Designing a minibinder against a gamma-butyrobetaine hydroxylase-like domain

The target is a gamma-butyrobetaine hydroxylase-like N-terminal domain-containing protein from Shewanellaceae.

Target sequence: MTQDNNTPNVSALKLKRKSRQLEVTFDNGEIHQLSCEMLRVYSPSAEVHGHGNPVLVTHKKNVNITAIDPVGNYAVKITFDDGHNTGLFSWKVLHDLATHQVDLWEKYLARLRAAKASREPLIDMTVKYHK

Starting binder sequence: DDLYDRHARRYGSRREFEEIMRAARNDPEYQRLYRRLKRAERAGDGRRAKRLRRRVRRRLIRVAREMGRSQKKAELAADSILFLEIVREEPDSQ

Structure prediction before any mutation:
Amino acid sequence: MTQDNNTPNVSALKLKRKSRQLEVTFDNGEIHQLSCEMLRVYSPSAEVHGHGNPVLVTHKKNVNITAIDPVGNYAVKITFDDGHNTGLFSWKVLHDLATHQVDLWEKYLARLRAAKASREPLIDMTVKYHK
Amino acid sequence: DDLYDRHARRYGSRREFEEIMRAARNDPEYQRLYRRLKRAERAGDGRRAKRLRRRVRRRLIRVAREMGRSQKKAELAADSILFLEIVREEPDSQ
């Protein structure tokens, strides 16, 4: 259960606010793009406590990152503009997301279809008209 | 930007933090180790990069200690400088 044998270290994190992307560079030379929505949907804290299934995160199409803070030597805490800040993204989690993102994204879309759920912001459709 | 300001605030004094950053940038041993670290990262040599990152951290601590900072403050400065070298933000309009 050691992570430092085969997990590359993150050597750069570039936040692209307009495109809502986090570019992750690893010290083994890999460079990956992860959307803020992907990171929010697969945030470890939101996903870990499901009873046999991860919690289905919805309505986060336009979420952005507002802060990134170090946690120990091998992780960051990412804060999103919806207030979510309990996800601890280790270098292993970031690498697993980055290398499997196509398959993980397709699984997420399938879960949304099965639940008849939406990626569209609730605030954009509901709060603007009623407040 | 918010990321830089956040780390300067953690250190407690933006002026002192910037003084340490300037001293590190003018330190020949730090510069030599930093260039070696970046070369190892570009080559994808993760094991060497890990070793060099630890050496860079130790040198940053020494720089801060030689400027009169406590061990705890020196470690915070070193870790903040190394983290700022990792995290970048793209300009919104450019």

Nothing here rests on measurement: every structure and every effect on binding is a computed prediction.

In predicted binding, the K50H and S93Q variant is about level with the starting design, which remains the current lead. Binder K50, in helix 4, only grazes target D4, N9 and D27, while the histidine rests against target Y74. Binder loop position 93 has no lasting contact either way, so little seems to be at stake in this exchange.

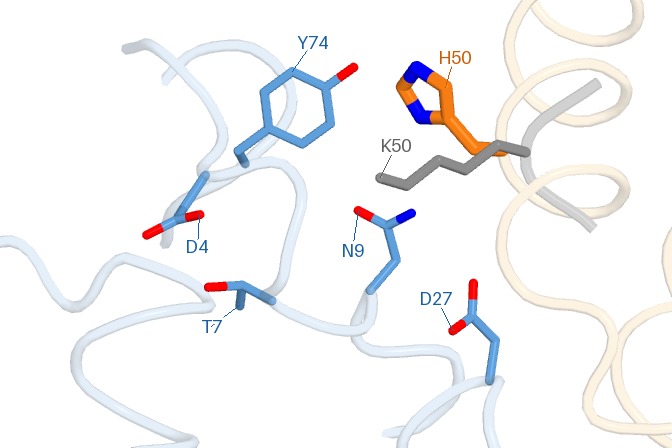
K50H is shown with the old side chain in gray, the new one in orange, and target D4, T7, N9, D27 and Y74 in blue. Only one of the repeated predictions is pictured each time, with dashes for its possible hydrogen bonds; only those that persist from model to model count as bonds in the text.

If we introduce F83Y and D92F, we see much looser predicted binding, and neither is kept. Binder F83, in helix 5, lies against target I68, D69, P70 and V76, and binder loop residue D92 touches target K18. The variant cannot be placed reliably on the target. A hydroxyl may be unwelcome on the largely nonpolar patch under position 83, but either replacement could be responsible.

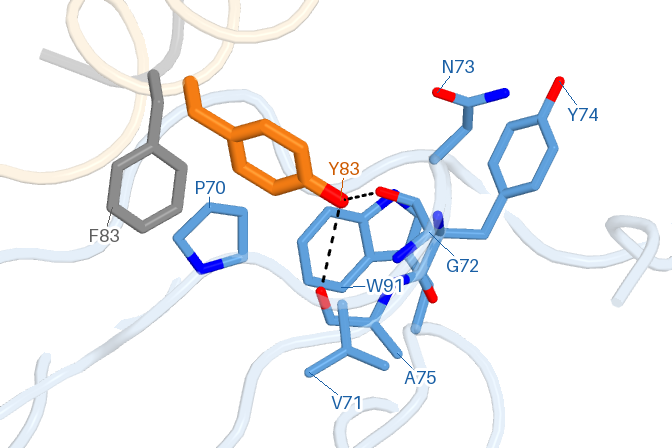
F83Y is shown with target P70, V71, G72, N73, Y74, A75 and W91.

Predicted binding strength for the F83L and V87L variant is higher than for the current lead, which it replaces. Binder L83 retains target I68, D69 and P70 but gives up V76. In the binder's strand, L87 keeps the contact with target L13 and also reaches I68. Elsewhere, binder H7 gains a hydrogen bond to the backbone of target I68, and binder R53 bonds to target N73. The leucines plausibly fit this nonpolar surface better, though we cannot divide the credit.

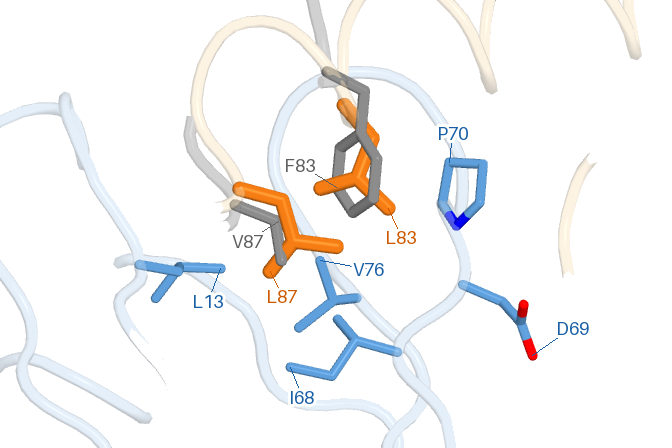
F83L and V87L are shown with target L13, I68, D69, P70 and V76.

The I86M, R88E and E89V variant shows better modelled binding and becomes the current lead. At the end of helix 5, binder M86 adds target V10, A12 and L13 to the isoleucine's packing against S11 and W91. In the strand, binder E88 preserves the backbone hydrogen bonds to target L13 and L15 and now touches target K14, whose charge it complements. Binder V89 gives up a salt bridge to target R17 but lies against both R17 and L15. Broader packing may outweigh the lost polar contacts, which include those of binder R53.

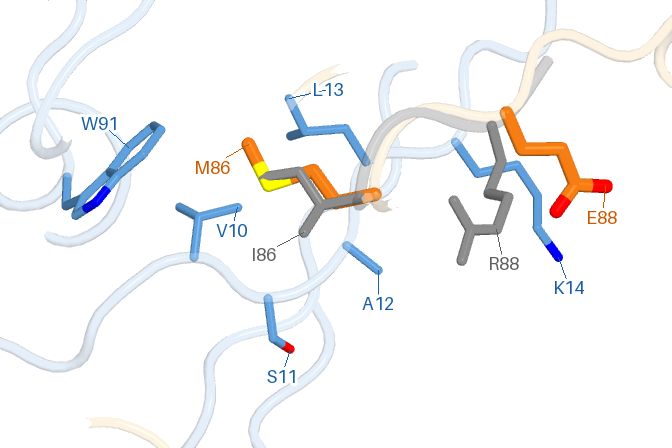
I86M and R88E are shown with target V10, S11, A12, L13, K14 and W91.

For R10D with M86R, computed affinity goes sharply down, and the current lead stays. Binder R10, in helix 1, touches target D69 and hydrogen bonds to the backbone of P70; aspartate holds neither and may be repelled by D69. Binder R86 keeps its backbone bond to target L13 but packs only against A12, suggesting that a charge suits this site poorly. The binder also shifts, and its R6 loses a salt bridge to target D69.

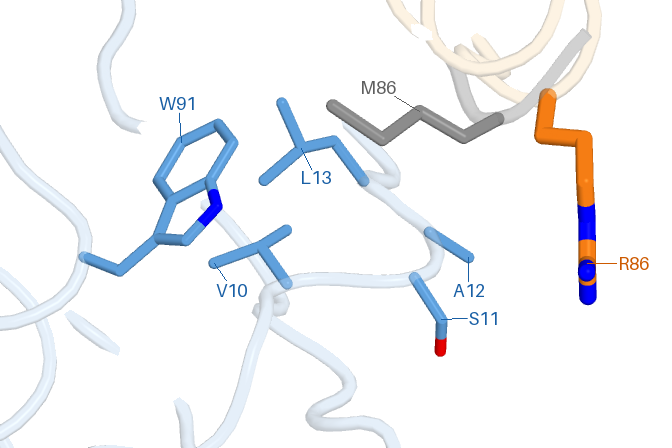
M86R is shown with target V10, S11, A12, L13 and W91.

Binding-wise, the A49Y and L83Q variant is predicted to be severely impaired, and it is dropped. In the current lead, binder A49 in helix 4 sits against target D27, while binder L83 covers target I68, D69 and P70. No dependable arrangement emerges for the variant. Crowding by the tyrosine and a polar amide on a nonpolar patch are both possible causes.

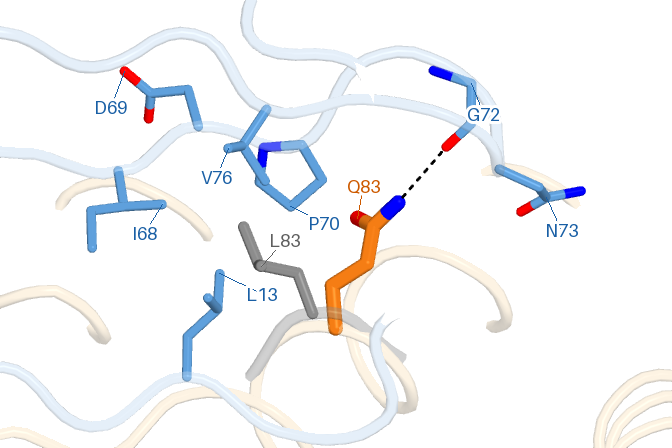
L83Q is shown with target L13, I68, D69, P70, G72, N73 and V76.

If we introduce R6V and L83A, the prediction is far looser binding, so the current lead stands. Valine cannot reproduce the salt bridge from binder R6, in helix 1, to target D69, and alanine offers much less surface than leucine to target I68 and P70. Either loss could matter, but the variant's position is too uncertain for us to read new contacts.

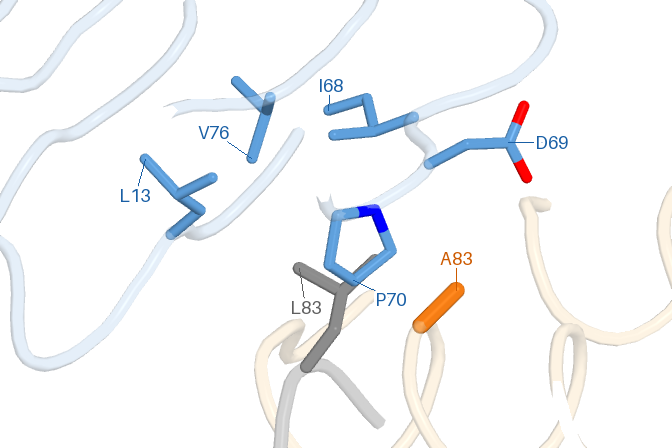
L83A is shown with target L13, I68, D69, P70 and V76.

Computed binding strength for the R53Q variant is higher than for the current lead, and the replacement is carried forward. By this stage binder R53, in helix 4, has no stable partner, whereas glutamine hydrogen bonds to target N73. A shorter, neutral amide that can both donate and accept seems a good match for asparagine. Binder R10 also trades its bond to the backbone of target P70 for a salt bridge with target D69.

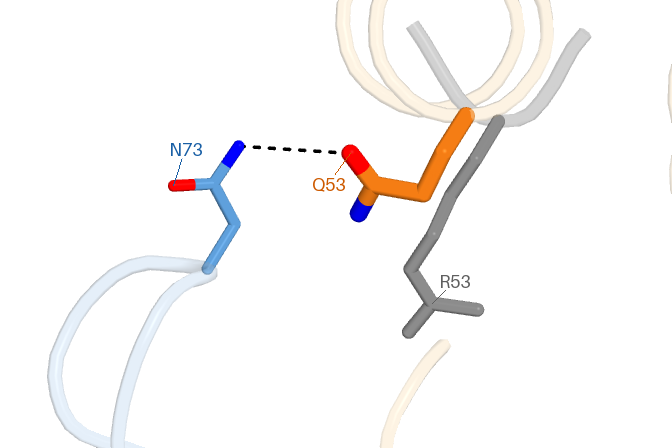
R53Q is shown with target N73.

The K50A and V89I variant shows poorer predicted binding and is set aside. Binder K50 now lies against target P8 and N9 and forms a salt bridge with D27, while alanine merely brushes N9 and D27. Binder I89 meets target L15 and R17 just as valine does. This points toward the lost lysine without isolating it. The lysine was only loosely engaged when K50H was tolerated, so a position's value may change as the design changes around it.

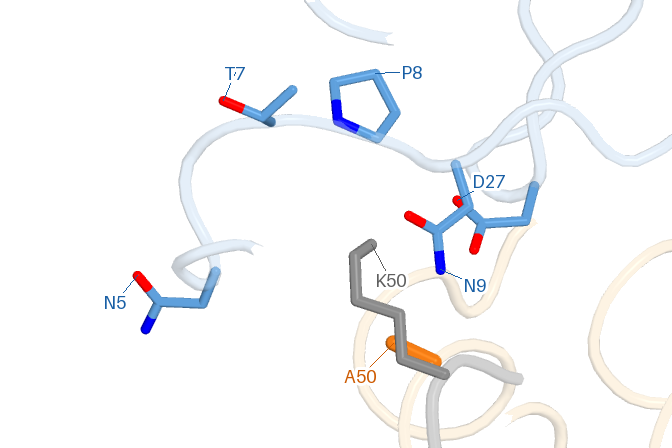
K50A is shown with target N5, T7, P8, N9 and D27.

With D2E and H7Y, both in helix 1, computed affinity goes up, giving a new current lead. Binder position 2 makes no persistent contact before or after. Binder Y7 keeps the histidine's hydrogen bond to the backbone of target I68 and adds packing against D69 and P70, while binder L83 now reaches target V76. Aromatic rings pack well on proline, making the tyrosine the likelier contributor, although it is not tested alone.

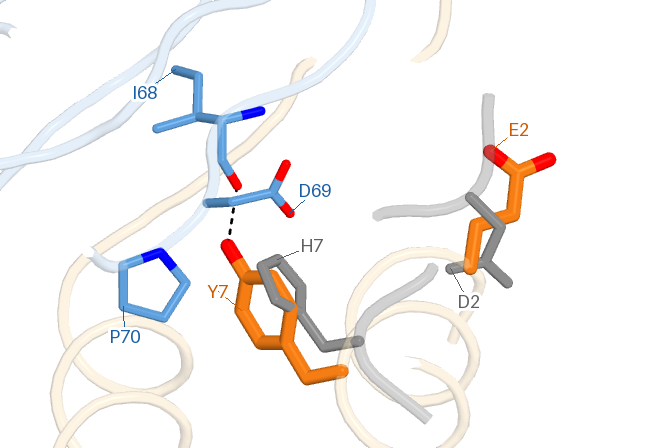
H7Y and D2E are shown with target I68, D69 and P70.

In modelled binding, the R54T and M86W variant is greatly impaired, and it is not kept. Binder position 54, in helix 4, has no settled contact in either form. Binder W86 touches everything methionine does, plus target A12, so its own contacts do not explain the result. However, binder K50 loses its salt bridge to target D27, and binder Q53 switches from target N73 to N9. The bulky ring may disturb how helix 4 sits.

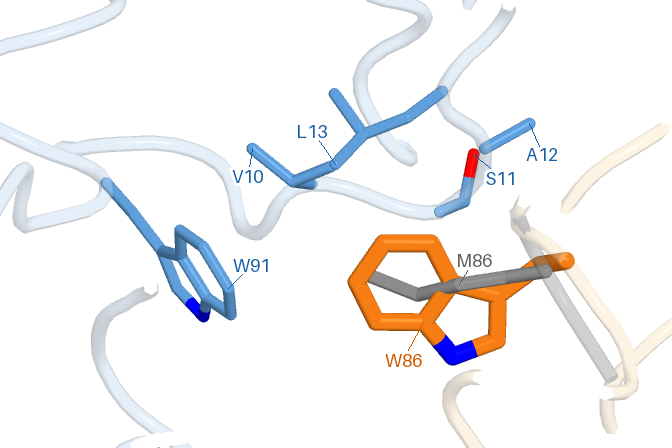
M86W is shown with target V10, S11, A12, L13 and W91.

If we introduce E88D and E90L, we see far looser computed binding, and both glutamates stay. The backbone hydrogen bonds to target L13 and L15 survive. Yet the shorter binder D88 no longer touches target K14, and leucine at binder loop position 90 loses both the packing and the salt bridge with that lysine. The bridge from binder K50 to target D27 also goes. Strand pairing apparently needs support from side chains of suitable reach and charge.

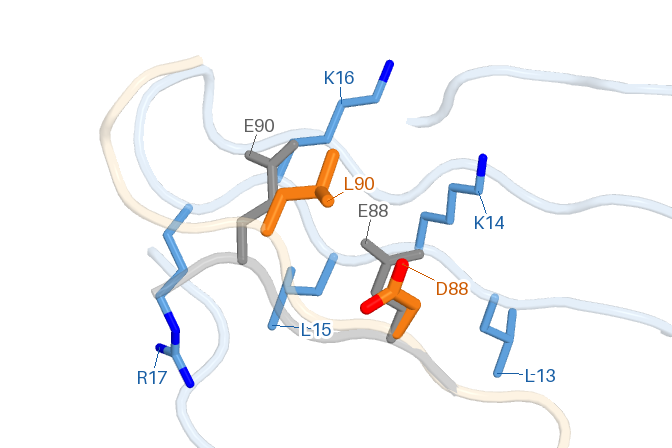
E90L and E88D are shown with target L13, K14, L15, K16 and R17.

Predicted binding strength for the R6P variant is much lower than for the current lead, which is retained. Proline touches target D69 and P70 but lacks the arginine's salt bridge to D69 and its contact with A67. Binder Y7 loses its hydrogen bond to target I68, and a new bridge from binder R9 to target D69 does not compensate. Proline has no backbone amide hydrogen and may distort helix 1.

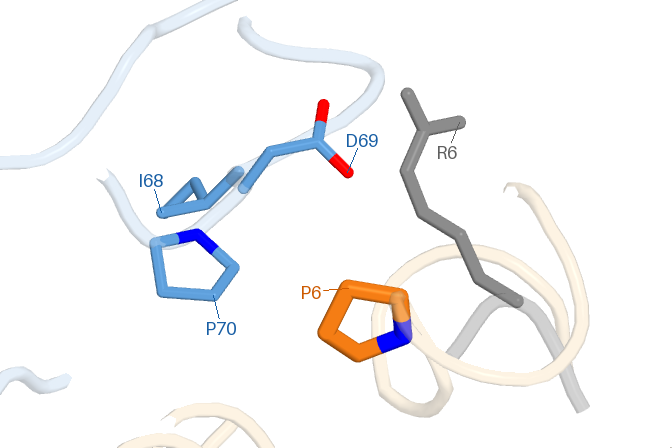
R6P is shown with target I68, D69 and P70, with the old binder laid onto the new pose.

The R6N variant shows poorer modelled binding and is also dropped. Asparagine keeps no hold on target A67 or D69. In addition, binder R10 loses its bridge to target D69, and binder Q53 its bond to target N73. This single replacement suggests that the arginine's length and charge matter in themselves, apart from any backbone strain caused by proline.

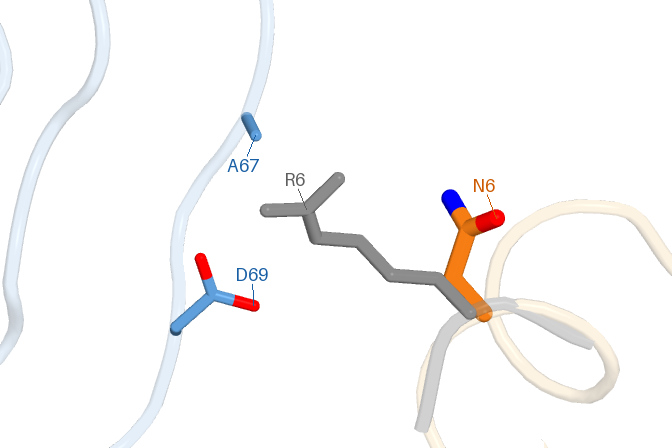
R6N is shown with target A67 and D69.

For M86T with L87Y, expected affinity falls steeply, leaving the current lead in place. Binder M86 spreads over target V10, S11, L13 and W91, and binder L87 spans target L13 and I68. The variant yields no trustworthy complex. Threonine may be too short and polar, or tyrosine too large, and we cannot tell which.

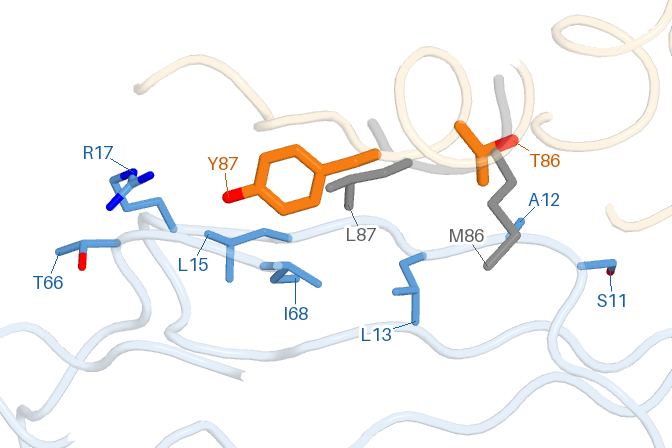
M86T and L87Y are shown with target S11, A12, L13, L15, R17, T66 and I68.

Binding-wise, the R6A and R57T variant is predicted to be impaired, and neither replacement is adopted. Binder A6 lets go of target A67 and D69, and binder T57 in helix 4 only skims target N73, where arginine had packed. As with R6N, binder R10 loses its salt bridge and binder Q53 its hydrogen bond. The resemblance implicates position 6, though R57T may contribute.

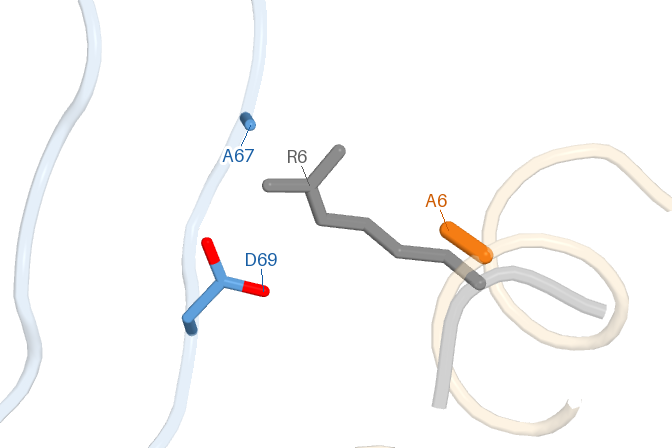
R6A is shown with target A67 and D69.

The best design overall carries D2E, H7Y, R53Q, F83L, I86M, V87L, R88E and E89V. It is predicted to bind far better than the starting design, and its interface is modelled with confidence.

Final binder sequence: DELYDRYARRYGSRREFEEIMRAARNDPEYQRLYRRLKRAERAGDGRRAKRLQRRVRRRLIRVAREMGRSQKKAELAADSILLLEMLEVEPDSQ

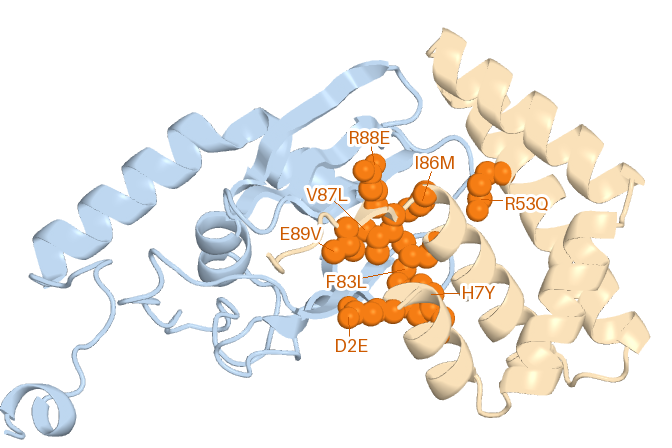
The whole final complex is shown with the target in pale blue, the binder in pale orange, and side chains that differ from the start as orange spheres.

The predictions favor a nonpolar center of medium-sized side chains: leucines at binder positions 83 and 87 over target L13, I68, P70 and V76, and methionine at 86 reaching target V10 and W91. Beside it, they favor backbone pairing with target L13 and L15, with binder glutamates at 88 and 90 facing target K14 and valine between them. In helix 1, they favor arginines at 6 and 10 for target D69 and tyrosine at 7 against target P70. In helix 4, they favor glutamine at 53 for target N73 and probably lysine at 50 for target D27.

The clearest thing to avoid is replacing binder R6, especially with proline. On the less direct evidence of paired replacements, the predictions also discourage polar or very small residues at binder position 83, charged, short polar or bulky aromatic ones at 86, tyrosine at 87, and loss of the glutamates around target K14.